The nanobody covers a mostly helical surface of the Nitrosopumilus output domain-containing protein from Thermococcaceae. Two stretches of the target form this site, each passing through a short loop, and together they present aliphatic and aromatic side chains alongside exposed backbone groups. All structures and outcomes described here come from computation, and none has been checked by experiment.

Target sequence: MRSRIEGWKFMSKGRDILTKTIILALREVAPGLEAVLEAHLRATLNSGIELAYDDPQKFKEAVSKLFGEYSARLLEMVIISKLKGRLGEDIEANSLEELVSEIRKIYGE

Starting nanobody sequence: EVQLVESGGGLVQPGGSLTLSCAASGSTFSIYFMAWYRQAPGKKRELVAGINIDLIPVYADSVKGRFTISRDNAKNSVYLQMNSLRAEDTAVYYCAVLWDVGILYLHWGQGTLVTVSS

This is the structural model for those sequences.
């Protein structure tokens, strides 16, 4: 019986690893930027950084509004690079959407 | 040649108020994100408050309800209203901005000292 599904939606390994990777990338830029992005997503979309996994296009749009279009694209490329380092260089992705698709294949999600 | 000029720091009694100002100049690129950070002696630099181009703010838990961040997009300026100041608010306060130039990097001011002491 899986009636606890709503309470366990954040148990996804793919969502967790992507979320943590984004947090690390932002902390490398400056302290507290992950909290800034979290607050922005909460205020504008009632969401958190895990939106990157759940709806990568909306996540990219929100980041673009917060930091600008070019900075958002650079962050996207950094996230892809860090995930390839953690999961293997065989991952082929040129966008966050493609990266999420690859992660979902890896974890059967 | 991006320049950030902070002002408004000084000595204030506990419970007092100060307003910090920062004007950004020297670039034609949009400033999407502006923030105040602080660094107390022996501590790491920490985010105090940030505000995006649409005026949506974020605050560190330690300052919520006491500090208010605002910005004037026409002047490329950011402000921090600090009320109910405490000794632990003593720090050098730094203005920080993100210019959307394809570099994921905050530009920092030189800082303004706030001392909260009797």
């Amino acid at each position: 019986m899986r009636s606890r599904i709503e309470g366990w939606k954040f148990m996804s390994k793919g969502r967790d690893i992507l979320t943590k990777t984004i947090i690390l990338a932002l902390r490398e830029v400056a302290p507290g930027l992950e909290a800034v992005l979290e607050a922005h997503l909460r205020a504008t979309l009632n969401s958190g950084i895990e939106l990157a996994y759940d709806d990568p296009q909306k996540f990219k749009e929100a980041v673009s509004k917060l930091f600008g279009e070019y900075s958002a694209r650079l962050l996207e490329m950094v996230i892809i690079s860090k995930l390839k380092g953690r999961l293997g260089e065989d991952i082929e992705a040129n966008s966050l959407e493609e990266l999420v698709s690859e992660i979902r294949k890896i974890y059967g999600e | 040649e991006v320049q950030l000029v902070e002002s408004g720091g000084g000595l204030v009694q506990p419970g007092g108020s100060l307003t910090l100002s920062c004007a950004a100049s020297g670039s034609t690129f949009s400033i999407y994100f502006m923030a105040w950070y602080r660094q107390a002696p022996g501590k790491k630099r920490e985010l105090v408050a940030g505000i995006n181009i649409d005026l949506i703010p974020v605050y560190a838990d330690s300052v919520k309800g006491r500090f208010t961040i605002s910005r004037d997009n026409a002047k490329n300026s950011v402000y921090l209203q600090m009320n109910s100041l405490r000794a632990e608010d003593t720090a050098v306060y730094y203005c920080a901005v993100l210019w959307d130039v394809g570099i994921l990097y905050l530009h920092w001011g030189q800082g303004t000292l706030v001392t909260v002491s009797s």

Residues are numbered sequentially along each chain, without an antibody numbering scheme. Each candidate is made from, and compared with, the working design, the best nanobody up to that point.

## Candidate 1: Leu104

Proline in place of Leu104 changes a CDR3 residue that rests against the target's Val29, Leu74 and Leu75. Predicted affinity is much lower. Proline reaches only Leu74, and the binder's Asp100 loses its hydrogen bond to the side chain of target Ser71. Reduced hydrophobic contact and a constrained loop backbone probably both contribute.

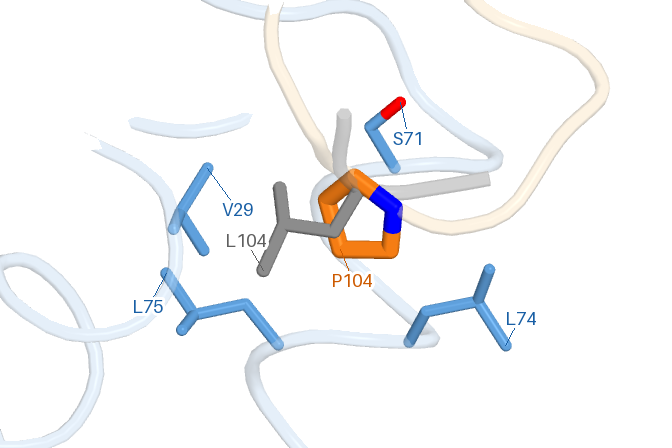
Proline in place of Leu104, with the old side chain in gray, the new one in orange and target Val29, Ser71, Leu74 and Leu75 in blue. Here and below, any dashes link polar atoms that lie close in one sampled model; the text follows the consensus of the predictions, so the two can differ.

## Candidate 2: Leu98 and Gly102

This candidate has threonine in place of Leu98, which contacts target Phe67, and lysine in place of Gly102, which grazes target Tyr70 and Leu74. It is a far poorer predicted binder. The complex cannot be modelled reliably, so contacts offer no explanation and neither mutation can be singled out.

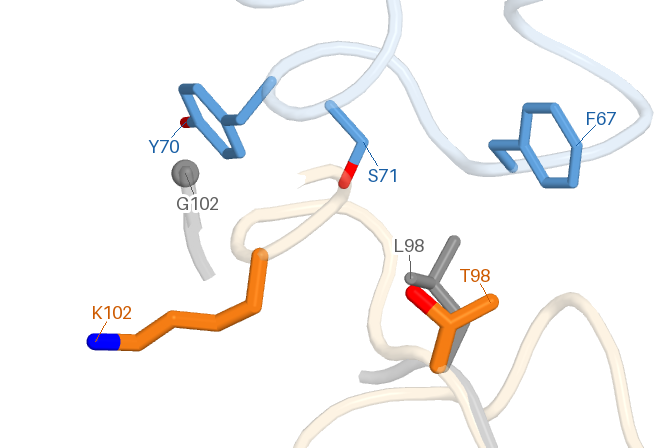
Threonine in place of Leu98 and lysine in place of Gly102, overlaid on the working design's pose near target Phe67, Tyr70 and Ser71.

## Candidate 3: Phe33 and Leu104

Tyrosine in place of Phe33 accompanies asparagine in place of Leu104. The CDR1 phenylalanine lies against target Leu33, Val36 and Phe67, and the leucine against target Val29, Leu74 and Leu75. The pair is expected to hurt. Tyrosine loses target Leu33 and asparagine only skims Val29, although the binder's Ile103 moves onto both. Each mutation brings a polar group to a nonpolar surface, a plausible cost.

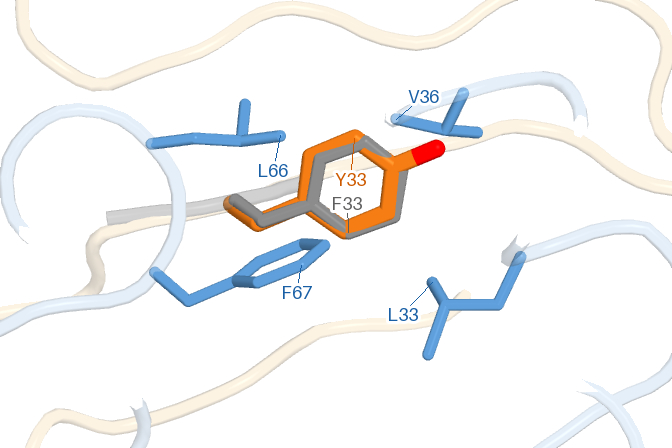
Tyrosine in place of Phe33, beside target Leu33, Val36, Leu66 and Phe67.

## Candidate 4: Asp100

Lysine in place of Asp100 reverses a charge in CDR3. The aspartate touches target Gly68 and Tyr70, and hydrogen-bonds to the backbone of Glu69, Tyr70 and Ser71 and to the Ser71 side chain. Predicted binding is reduced. Lysine lies along target Tyr70 and Leu74 without any of these bonds. Backbone NH groups at the start of a helix need an acceptor, which probably explains the preference for a carboxylate.

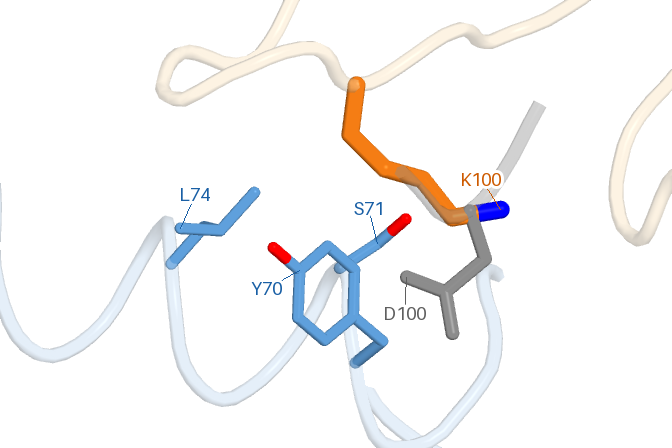
Lysine in place of Asp100 near target Tyr70, Ser71 and Leu74, with the earlier binder overlaid on the new pose.

## Candidate 5: Tyr32 and Leu104

Here valine stands in place of Tyr32, which contacts target Leu66, Phe67 and Gly68, and tryptophan in place of Leu104, which contacts target Val29, Leu74 and Leu75. The result is a poorer predicted binder. Valine loses Gly68, tryptophan loses Leu74, and the binder's Asp100 no longer bonds to the backbone of target Glu69 and Tyr70. The bulky indole may displace CDR3, though its effect is not isolated.

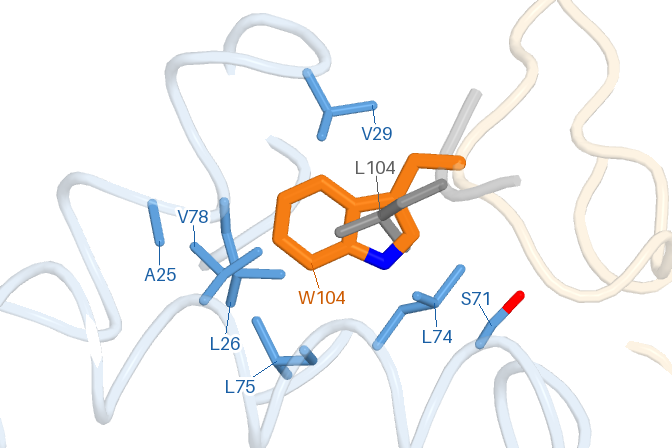
Tryptophan in place of Leu104, among target residues including Val29, Ser71, Leu74 and Leu75.

## Candidate 6: Trp99 and Ile103

Leucine in place of Trp99 and glutamate in place of Ile103 alter two peripheral CDR3 residues. Both originals brush target Ser71, and the isoleucine also brushes Leu74. Predicted affinity is higher, and both mutations enter the working design. The new side chains remain marginal, leucine near Ser71 and glutamate near Leu74, while the binder's Tyr32 loses target Leu66. These contacts neither explain the gain nor show which mutation supplies it.

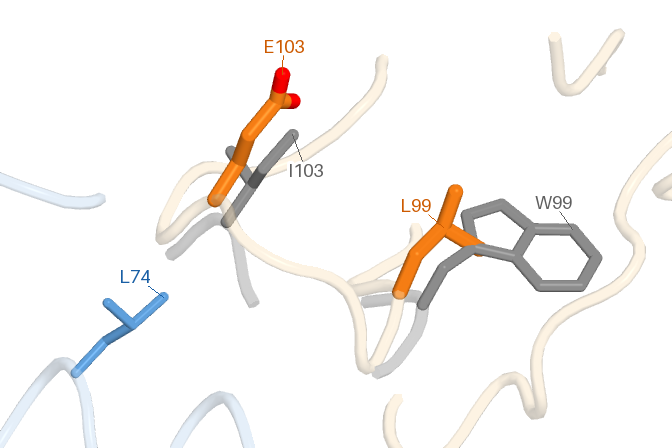
Leucine in place of Trp99 and glutamate in place of Ile103, with target Leu74.

## Candidate 7: Tyr105

Methionine in place of Tyr105 changes a residue that only skims target Val29. Predicted binding is essentially unchanged, and the tyrosine stays. Methionine makes the same faint contact, suggesting that this position contributes little to the interface.

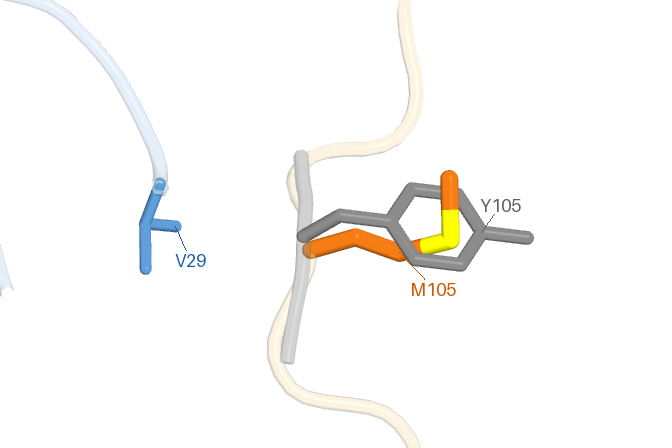
Methionine in place of Tyr105, near target Val29.

## Candidate 8: Gly102

Arginine goes in place of Gly102, which lies just within reach of target Leu74. This mutation is expected to hurt. Arginine engages Leu74 no more than glycine does, so the contacts do not account for the loss. The loop may need the backbone freedom of glycine or disfavor a positive charge, and either reading fits candidate 2.

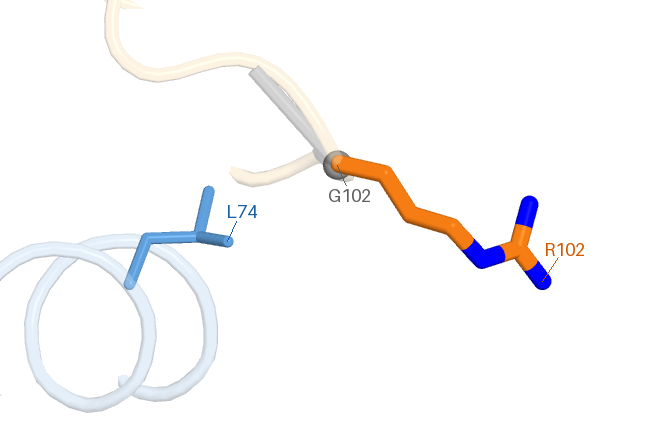
Arginine in place of Gly102, near target Leu74.

## Candidate 9: Phe33 and Asp100

Valine in place of Phe33 is combined with glycine in place of Asp100. The ring contacts target Leu33, Val36 and Phe67, while the aspartate bonds to the target helix from Glu69 to Ser71. Predicted binding is greatly reduced. Valine falls short of Leu33, and glycine merely grazes Phe67 and Tyr70, with the hydrogen bonds gone. The size of the loss probably reflects two anchors being weakened at once.

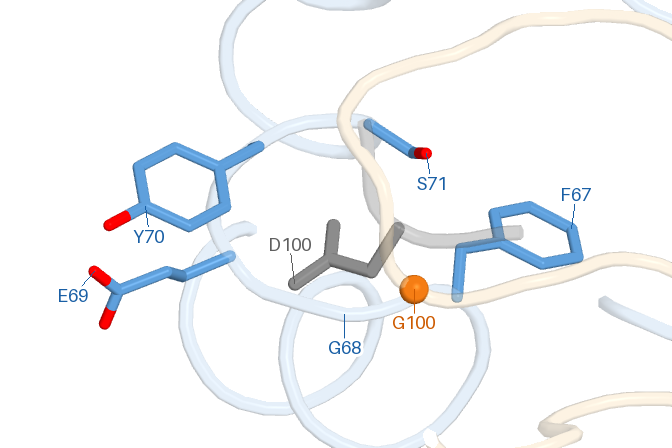
Glycine in place of Asp100, beside the target segment from Phe67 to Ser71.

## Candidate 10: Val58

Tyrosine in place of Val58 enlarges a CDR2 side chain that sits on target Val36 and Ala39. This is a better predicted binder and becomes the working design. Tyrosine keeps both contacts and adds target Ala35, and the binder's Asn52 gains a hydrogen bond to the backbone of target Lys65. The small side chains on this helix face probably leave room for a ring to cover more surface.

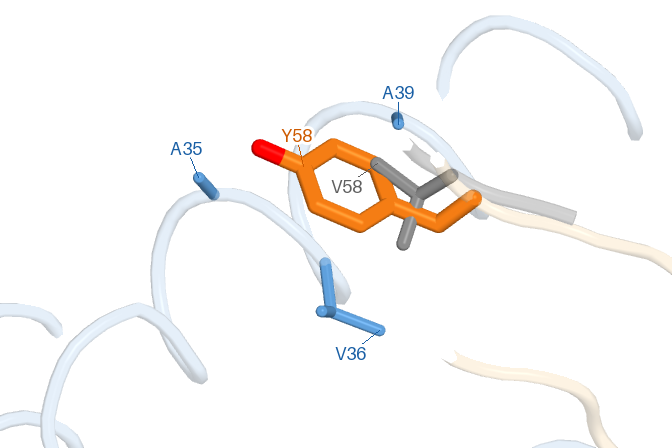
Tyrosine in place of Val58, with target Ala35, Val36 and Ala39.

## Candidate 11: Tyr32 and Leu104

Threonine is placed both in place of Tyr32, now touching target Phe67 and Gly68, and in place of Leu104, now touching target Val29, Ser71, Leu74 and Leu75. Predicted affinity is lower. The binder's Thr32 keeps both contacts and bonds to the Phe67 backbone, but Thr104 retains only Leu74. The target's Ser71 side chain exchanges its bond with binder Asp100 for one with the Leu99 backbone. Poorer hydrophobic coverage at position 104 is a likely, though unisolated, cause.

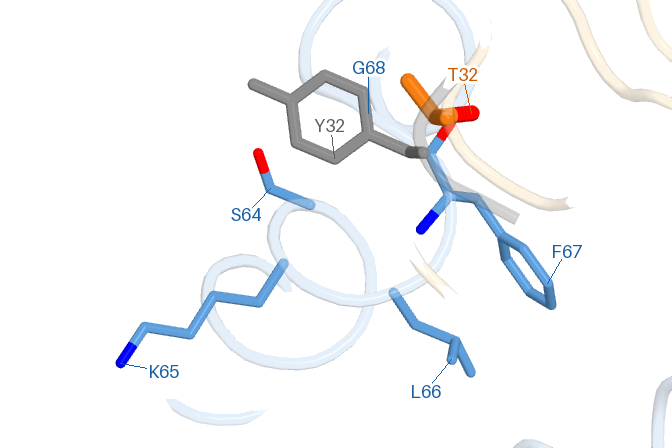
Threonine in place of Tyr32, beside the target segment from Ser64 to Gly68.

## Candidate 12: Tyr32 and Leu104

Serine in place of Tyr32 and valine in place of Leu104 start from the same contacts as in candidate 11. Predicted binding is about the same, and neither is carried forward. Serine touches target Phe67 and bonds to its backbone, while valine holds target Leu74 and Leu75. Target Ser71 switches partners as before, so that switch alone seems tolerable. Valine resembles threonine in shape but lacks the hydroxyl, which suggests that nonpolar character matters at position 104, although position 32 also differs.

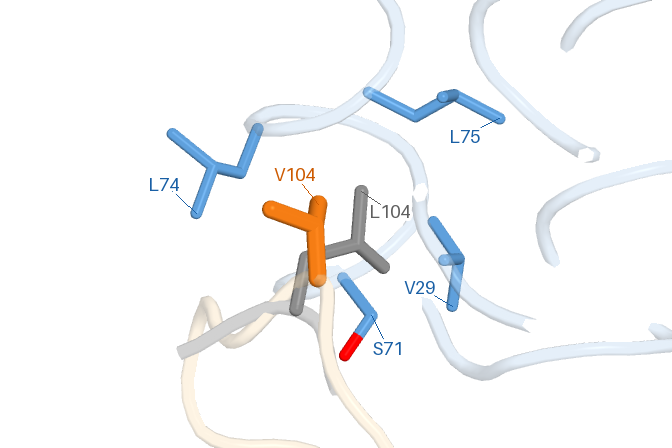
Valine in place of Leu104, with target Val29, Ser71, Leu74 and Leu75.

## Candidate 13: Phe33

Isoleucine in place of Phe33 replaces a ring that now contacts target Leu33, Val36, Leu66 and Phe67. The candidate is a much poorer predicted binder. Isoleucine keeps only Leu66 and Phe67, and the bonds from binder Asn52 to target Lys65 and from binder Asp100 to the target Ser71 side chain disappear. Hydrophobicity alone appears insufficient, since the ring probably has the reach and shape to bridge both stretches of the site.

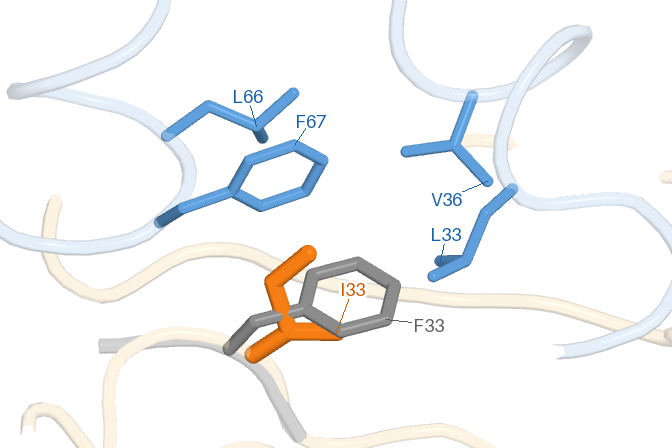
Isoleucine in place of Phe33, with target Leu33, Val36, Leu66 and Phe67.

## Candidate 14: Phe33 and Leu98

This candidate carries tyrosine in place of both Phe33 and Leu98. Both originals touch target Phe67, and the phenylalanine also meets target Leu33, Val36 and Leu66. Together the mutations are expected to hurt severely. The binder's Tyr98 keeps Phe67 and bonds to target Ser71, but its Tyr33 loses target Leu33 and Phe67. Two larger, more polar side chains may crowd this nonpolar region.

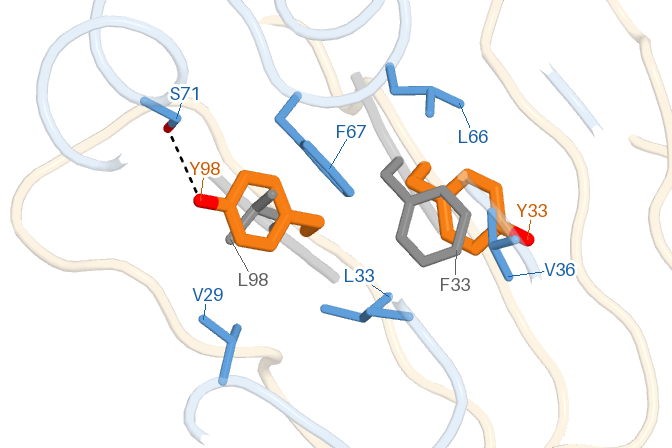
Tyrosines in place of Phe33 and Leu98, among target residues including Leu33, Val36, Phe67 and Ser71.

## Candidate 15: Tyr32

Phenylalanine in place of Tyr32 removes the hydroxyl from a ring lying against target Phe67 and Gly68. Predicted affinity is little changed, and the working design keeps tyrosine. Both contacts persist, so the hydroxyl appears dispensable.

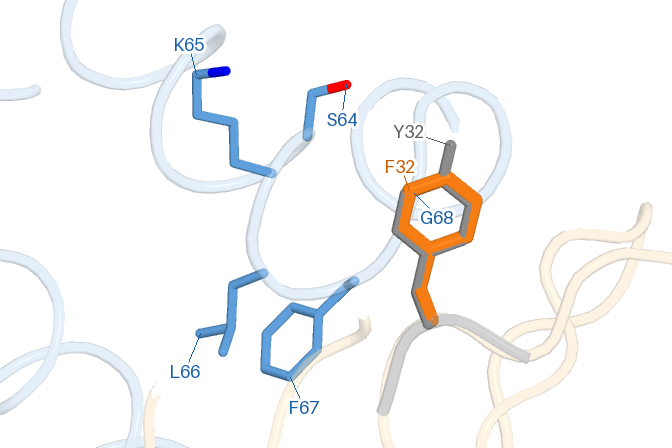
Phenylalanine in place of Tyr32, beside the target segment from Ser64 to Gly68.

## Candidate 16: Phe33 and Ile53

Aspartate in place of Phe33 comes with glutamate in place of Ile53. The ring sits among target Leu33, Val36, Leu66 and Phe67, whereas the CDR2 isoleucine hardly reaches target Lys65. Predicted binding is sharply reduced. No dependable model of the complex emerges, so the new contacts are unknown. The cost of burying a charge at position 33 is a plausible reason, but the glutamate may also contribute.

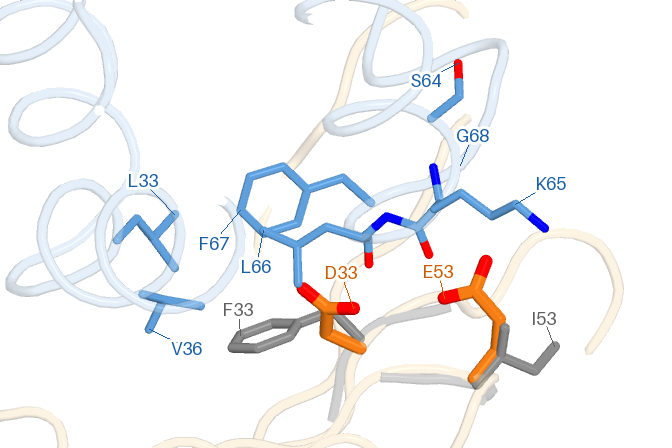
Aspartate in place of Phe33 and glutamate in place of Ile53, overlaid on the working design's pose near target Leu33, Val36 and Ser64 to Gly68.

## The final design and the target's preferences

The best design of the series is candidate 10, with tyrosine in place of Val58, leucine in place of Trp99 and glutamate in place of Ile103. Its predicted affinity is much higher than that of the starting nanobody, and its interface is modelled with confidence.

Final sequence: EVQLVESGGGLVQPGGSLTLSCAASGSTFSIYFMAWYRQAPGKKRELVAGINIDLIPYYADSVKGRFTISRDNAKNSVYLQMNSLRAEDTAVYYCAVLLDVGELYLHWGQGTLVTVSS

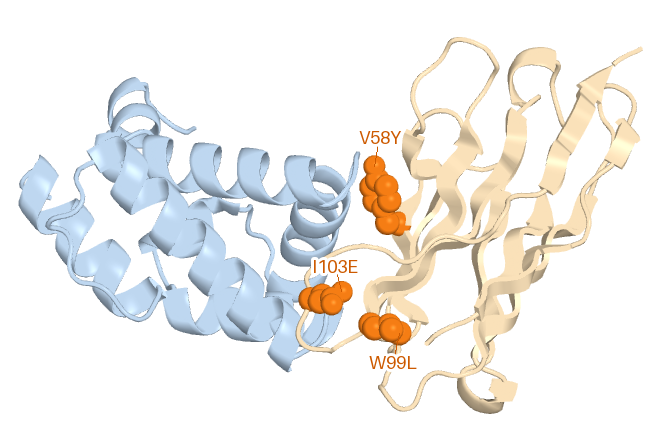
The final complex, with the target in pale blue, the binder in pale orange and the side chains that differ from the start as orange spheres.

The predictions favor a binder built around Phe33, Asp100 and Leu104. Phenylalanine spans the target's Leu33, Val36, Leu66 and Phe67, and every candidate that replaces it fares worse. Aspartate supplies hydrogen-bond acceptors to the target helix beginning at Glu69. Position 104 suits an aliphatic side chain against target Leu74 and Leu75, with valine tolerated alongside serine at binder position 32. Around this core, the predictions favor tyrosine at position 58 over the target's Ala35, Val36 and Ala39, and the binder's Leu99 and Glu103 as a pair.

Binder positions 32 and 105 accept some variation, whereas Leu98 is changed only in combinations that fare poorly and is safest retained. The predictions argue against smaller or more polar residues at position 33, loss of the carboxylate at 100, long basic side chains in place of Gly102, and proline at 104, where polar or very bulky side chains are probably also best avoided.